Interviewer: The binder covers a mostly helical surface of the rRNA maturation RNase YbeY from Candidatus Berkelbacteria.

The target reads: MGCVKNCKRKTFVIRLKNLSTIKLDEKILYRFSKQIIDKSYHVEIIFVNKKKIKILNQKYRNLNQETDILTFTDEKKDSLHQIIICPEIAEKNSHQYNNNFEKELELLIFHGLQHIIGKHHL

The starting minibinder, our first baseline, reads: DENILDEMIDILLTRVKIKREILKKKGELTEELDHEFTEAYQMLEKAKTQPDEEKLEVIWYIMDFVLP

Predicted complex (target, then binder):
């Protein structure tokens, strides 16, 4: 069990939360995410602004810089895993690297999910 | 899914190429870095004809160790 007290039994595989000011097509991103990861995982994908992800990066990576993604996972496969994405930075990177914004978000989601899967296969 | 992996590979091919160009314009593309980006591009191209497991390994390597 990844959660003990104060955790709900996890009935979802993927859950998206948009806490940023950027409008997102969450249905498309949800469908994409479900193609990559199976029901044995519980992943929350949270979209945050630049200020918030910089604070998280400093707190958990000791890096005083912004980043487009952070992935939080632990040793237990059935734990709640979290992917934190900054869509504002993803949008900037999509222009810089000549990629569609939605495809940029999908690349980041893919990367975060593969990091979770790679840590827990076998 | 094979389509997703090929799509990710295509996105990464473009990104490696563009990042190399950006570093070159900034005068930051050393011979060592140029070699690393050339190898990254070749790894991605080769991965297109490989089984899904190898595609995943190459994608992961490129995203974590070449492009950050």
């Amino acid at each position: 069990m990844g959660c003990v007290k104060n955790c709900k039994r996890k009935t979802f595989v993927i859950r998206l939360k948009n806490l940023s000011t950027i409008k997102l097509d969450e249905k498309i991103l949800y469908r994409f995410s479900k193609q990559i990861i199976d029901k044995s995982y519980h992943v929350e994908i949270i979209f945050v602004n630049k200020k918030k992800i910089k604070i998280l990066n400093q707190k958990y990576r000791n890096l005083n810089q912004e980043t487009d993604i952070l992935t939080f996972t632990d040793e237990k496969k059935d734990s709640l895993h979290q992917i934190i994405i900054c869509p504002e930075i993803a949008e900037k990177n999509s222009h810089q690297y000549n990629n569609n914004f939605e495809k940029e978000l999908e690349l980041l989601i893919f990367h975060g999910l593969q990091h979770i899967i790679g840590k827990h296969h076998l | 899914d094979e389509n997703i992996l090929d799509e990710m590979i295509d996105i990464l091919l473009t990104r490696v190429k563009i990042k190399r160009e950006i570093l070159k314009k900034k005068g930051e593309l050393t011979e060592e870095l140029d070699h690393e980006f050339t190898e990254a591009y070749q790894m991605l191209e080769k991965a297109k004809t490989q089984p899904d497991e190898e595609k995943l390994e190459v994608i992961w390597y490129i995203m974590d160790f070449v492009l950050p």

How do they meet?

Designer: The binder's first and third helices cover a hydrophobic patch, the target's Phe32, Leu107 and Phe110. The first continues past charged residues to the target's Tyr97. All structures and outcomes here are computed, not measured.

Interviewer: Binder Ile4 packs against target Phe32, Gln35 and Phe110, and Ile22 against Gln96. With glutamine in place of Ile4 and leucine in place of Ile22, does the hold change?

Designer: Yes, it loosens in the model. Gln4 hydrogen-bonds to Gln35 but leaves both phenylalanines, and Leu22 only grazes the target. Lost hydrophobic packing may be the cost.

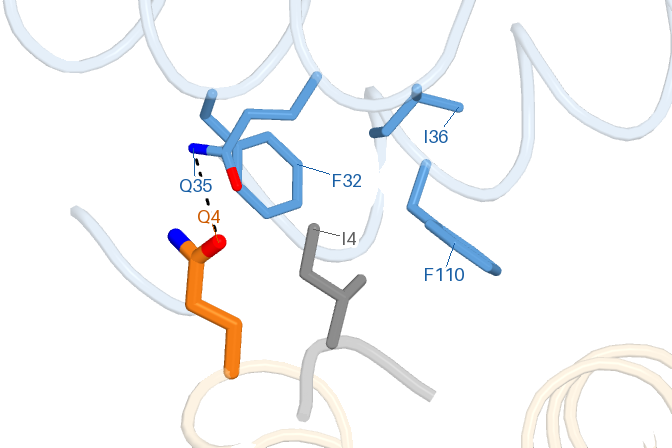
Glutamine in place of Ile4 near target Phe32, Gln35 and Phe110, with the old side chain gray, the new orange and the target blue. Here and below, any dashes link polar atoms that lie close in one sampled model; the text follows the consensus of the predictions, so the two can differ.

Interviewer: Asp1 brushes target Gln35, while Arg15 lies against Tyr97 and salt-bridges to Glu104. Should I expect a boost from leucine in place of Asp1 and glutamate in place of Arg15?

Designer: No, expect a steep decline. Glu15 hydrogen-bonds to target Asn99 but faces Glu104, probably turning attraction into repulsion.

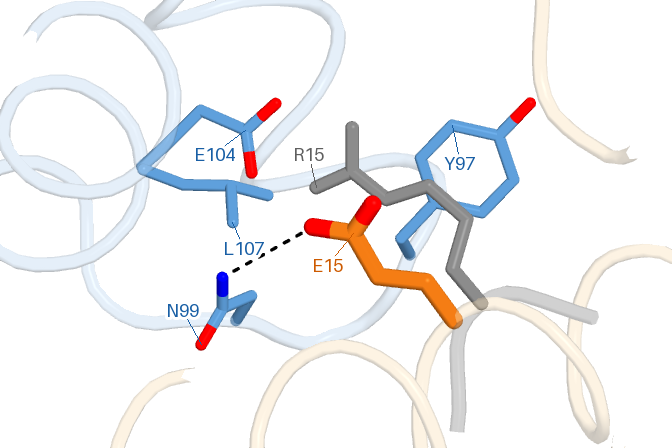
Glutamate in place of Arg15, near target Tyr97, Asn99 and Glu104.

Interviewer: How would binding shift with that glutamate plus valine in place of Ile18, which rests on target Tyr97 and Asn98?

Designer: It is predicted to weaken greatly. Val18 keeps only Tyr97, and the repeated charge clash is the likelier culprit.

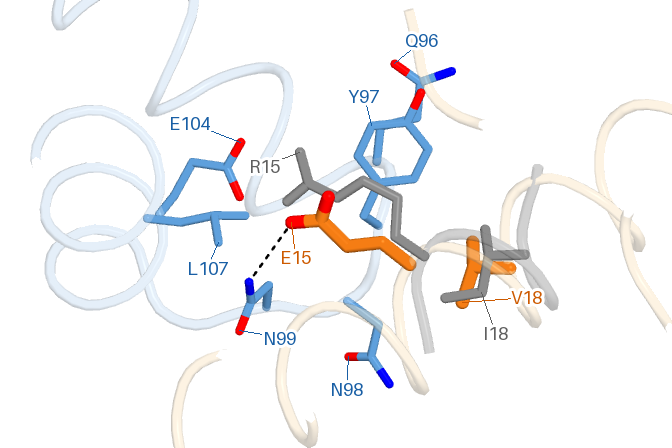
Glutamate in place of Arg15 and valine in place of Ile18, near target Tyr97, Asn98 and Glu104.

Interviewer: Does the grip differ with glutamine in place of Asp1 and serine in place of Ile18?

Designer: Yes, the predicted grip weakens. Gln1 still skims target Gln35. Ser18 hydrogen-bonds to Asn98 and the Tyr97 backbone, which may not repay the lost nonpolar surface.

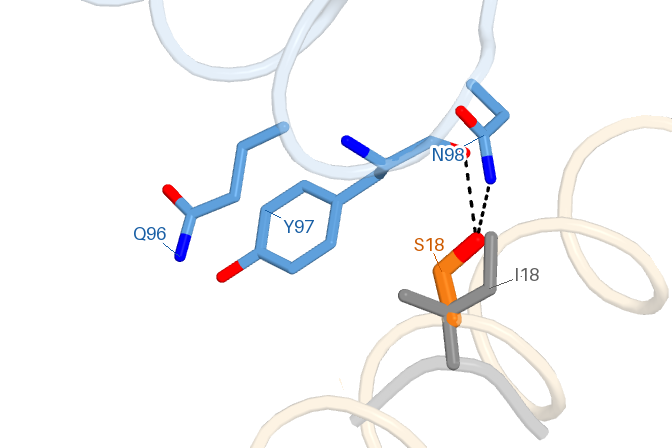
Serine in place of Ile18, near target Tyr97 and Asn98.

Interviewer: Glu7 salt-bridges to target Lys103 but sits near Glu106. Should glutamine in place of Glu7, with the same serine, help?

Designer: No, expect a decline. Gln7 escapes the like charge but forfeits the bridge, and Ser18 loses Asn98. Either could hurt.

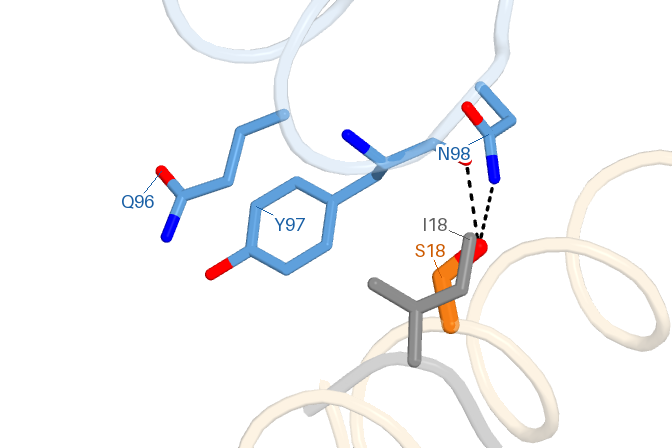
Serine in place of Ile18, beside target Gln96, Tyr97 and Asn98.

Interviewer: What about that serine with arginine in place of Lys19, which just reaches target Tyr97?

Designer: Modelled binding falls sharply. Arg19 settles against Tyr97, and the contacts don't explain so large a drop.

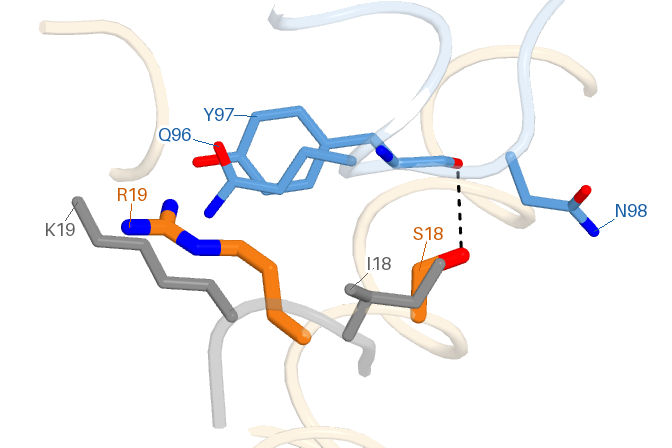
Serine in place of Ile18 and arginine in place of Lys19, near target Tyr97 and Asn98.

Interviewer: Is the hold any different with tryptophan in place of Ile18 and leucine in place of Lys19?

Designer: Yes, it computes as far weaker. Both touch target Tyr97, but the binder's Met63 loses Leu107 and its Asp64 loses His111. Perhaps the bulk shifts the binder.

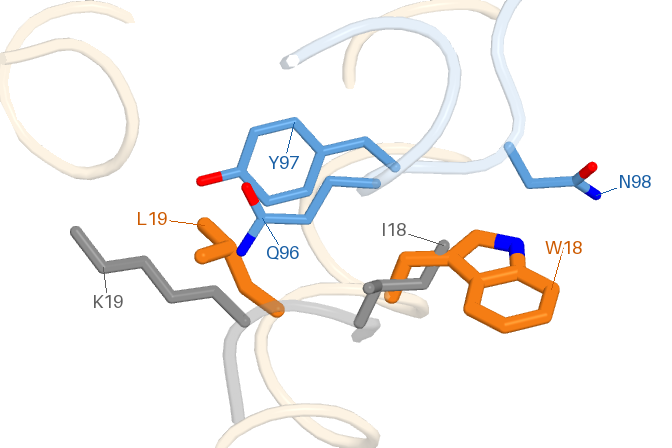
Tryptophan in place of Ile18 and leucine in place of Lys19, near target Tyr97 and Asn98.

Interviewer: Should I expect a gain from arginine in place of Glu7 and lysine in place of Thr14, which grazes target Tyr97?

Designer: No, a decline is predicted. Lys14 hydrogen-bonds to the target's Asn98 backbone. Arg7 pairs with Glu106 but neighbours Lys103, possibly a poor exchange.

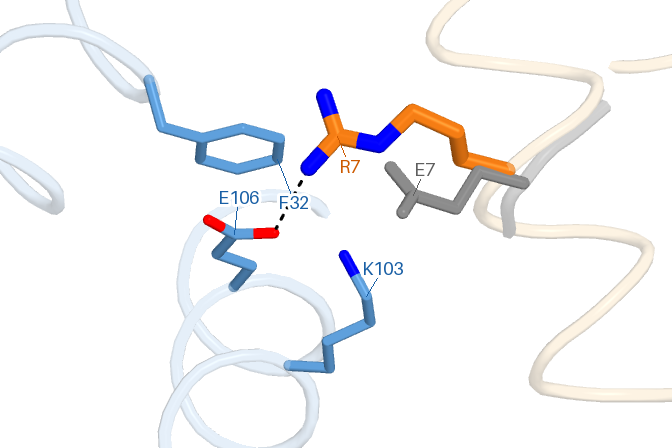
Arginine in place of Glu7, near target Lys103 and Glu106.

Interviewer: Asp64 hydrogen-bonds to target His111. How would binding move with asparagine in place of Asp64 and lysine in place of Arg15?

Designer: The model has it weakening. Lys15 keeps the salt bridge, but Asn64 loses the hydrogen bond and binder Ile11 leaves target Leu107. Charge alone may not suffice.

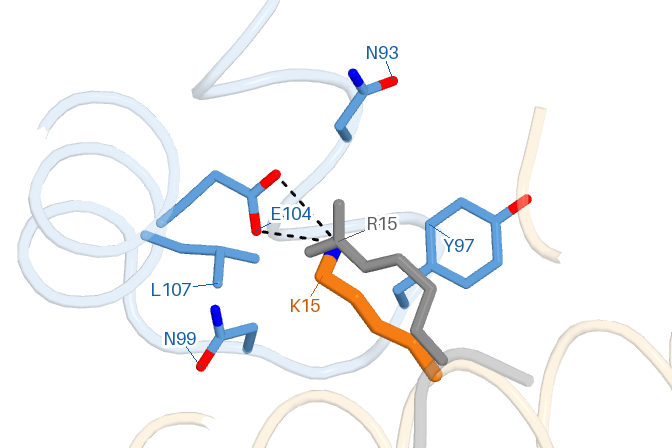
Lysine in place of Arg15, near target Tyr97, Glu104 and Leu107.

Interviewer: Do serine in place of Ile18 and alanine in place of Asp64 alter the hold?

Designer: Yes, the computed hold slackens. Ala64 makes no lasting contact, and Ser18 loses target Asn98. Every Ser18 mutant so far declines, which casts suspicion on the serine.

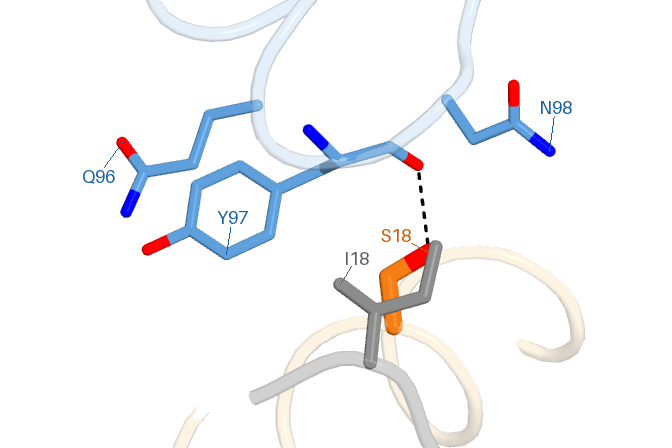
Serine in place of Ile18, by target Tyr97 and Asn98.

Interviewer: Should serine in place of Thr14 and tryptophan in place of Arg15 boost binding?

Designer: No, expect a large decline. The model cannot place this mutant reliably, so its contacts are unknown, though tryptophan cannot form arginine's salt bridge.

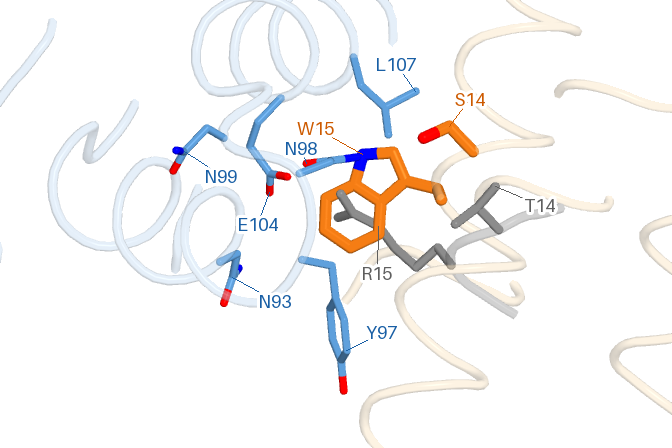
Tryptophan in place of Arg15 and serine in place of Thr14, near target Tyr97 and Glu104.

Interviewer: Tyr61, on the third helix, has no stable target contact. How would binding respond to lysine in place of Tyr61 and valine in place of Ile18?

Designer: It is predicted to strengthen, making this the baseline. Lys61 also stays clear, and Val18 keeps target Tyr97. Binder Ile22 gains Tyr97 and Leu56 gains Phe110, but those contacts also appear in weaker mutants, so the cause is unclear.

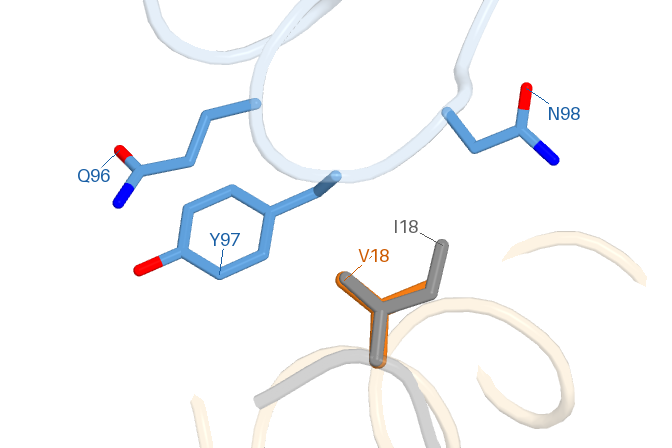
Valine in place of Ile18, near target Tyr97 and Asn98.

Interviewer: Lys19 now leans on target Tyr97, and Trp60 on Gln114 and His115. Do methionine in place of Lys19 and asparagine in place of Trp60 change the grip?

Designer: Yes, the predicted grip improves, and both join the baseline. Met19 keeps Tyr97 and Asn60 keeps Gln114, while binder Leu12 gains Leu107 and Pro68 gains Ile69. Shedding bulk may let the binder settle, though neither mutation is isolated.

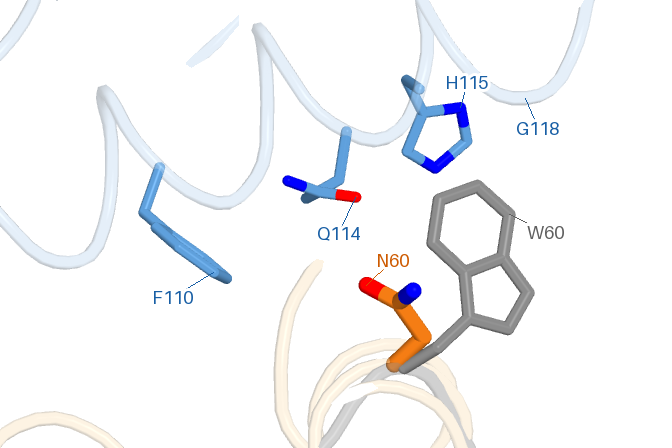
Asparagine in place of Trp60, near target Gln114 and His115.

Interviewer: Should I expect more from histidine in place of Ile4 and glutamine in place of Met19?

Designer: No, expect a sharp fall. His4 hydrogen-bonds to target Gln35 and touches Phe32 and Ile36, but loses Phe110. Gln19 stays on Tyr97. Both add polarity against aromatic rings, a plausible penalty.

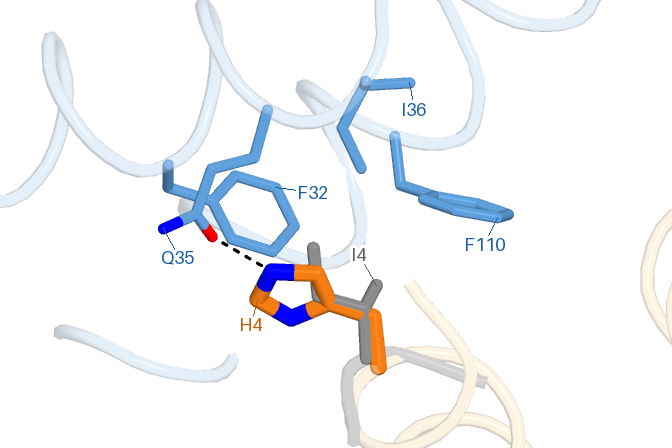
Histidine in place of Ile4, near target Phe32, Gln35 and Phe110.

Interviewer: Ile22 now touches target Gln96 and Tyr97. What follows from methionine in place of Ile22 and tryptophan in place of Arg15?

Designer: Predicted binding weakens greatly, again without a trustworthy pose. Removing the arginine is the common thread.

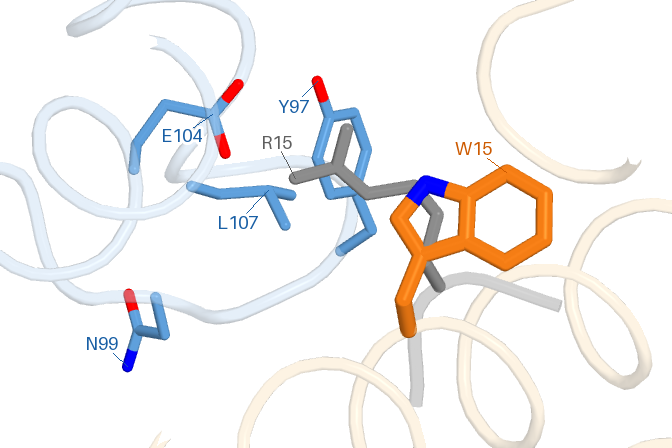
Tryptophan in place of Arg15, near target Tyr97 and Glu104.

Interviewer: Leu5 contacts target Phe110. Is the hold different with lysine in place of Leu5 and glutamine in place of Asp1?

Designer: Not really, the prediction is much the same, and the baseline stays. Neither keeps a target contact, but other binder residues presumably cover Phe110 adequately.

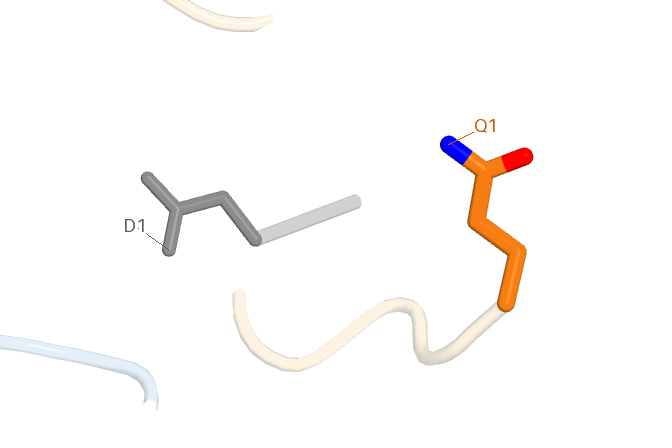
Glutamine in place of Asp1, with the old binder laid onto the new pose and no target residue close enough to draw.

Interviewer: Asp64 now only skims target His111 and His115. Should serine in place of Asp64, with that glutamine, help?

Designer: No, expect little change. Both lose contact, but this baseline already lacks the Asp64 hydrogen bond, so little seems at stake.

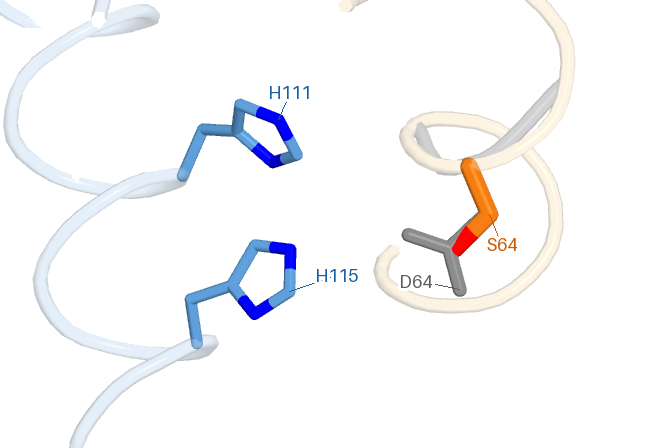
Serine in place of Asp64, near target His111 and His115.

Interviewer: How would binding shift with that glutamine and isoleucine in place of Val18, which now touches target Tyr97 and Asn98?

Designer: The model shows no real shift. Ile18 makes the same contacts, suggesting either branched side chain serves.

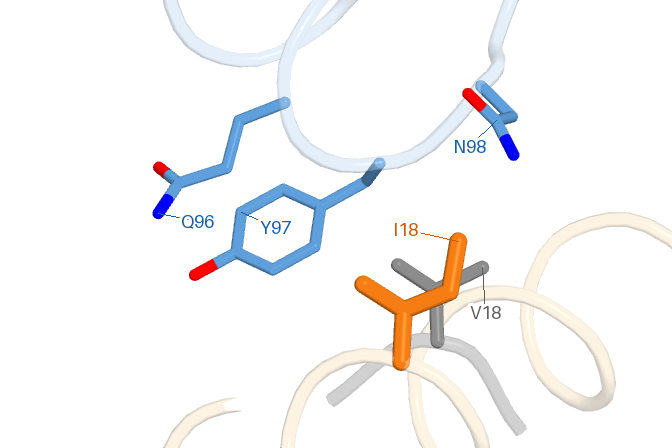
Isoleucine in place of Val18, near target Tyr97 and Asn98.

Interviewer: Which design comes out best?

Designer: The baseline carrying Val18, Met19, Asn60 and Lys61. It is predicted to bind far better than the start, with a confidently modelled interface.

It reads: DENILDEMIDILLTRVKVMREILKKKGELTEELDHEFTEAYQMLEKAKTQPDEEKLEVINKIMDFVLP

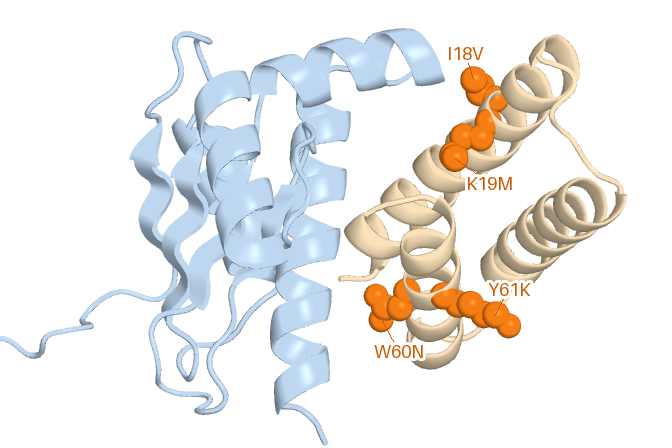
The final complex, with the target pale blue, the binder pale orange and side chains that differ from the start as orange spheres.

Interviewer: What does this target want from a binder?

Designer: The predictions favor hydrophobic cover for the target's Phe32, Leu107 and Phe110, supplied by binder Ile4, Met8, Ile11, Leu12, Leu56, Ile59, Met63 and Leu67. They favor binder Arg15 against target Glu104, and Glu7 against Lys103. Around target Tyr97, they favor valine or isoleucine at binder position 18, alongside Met19 and Ile22. Asn60 and Lys61 accompany gains without separate proof, while positions 1, 5 and 64 look tolerant in the final design.

Although mutations always come in pairs, the trends argue against replacing Arg15 or Glu7, putting polar residues at binder position 4, or using serine or tryptophan at 18. Here, a new hydrogen bond seems a poor substitute for nonpolar packing.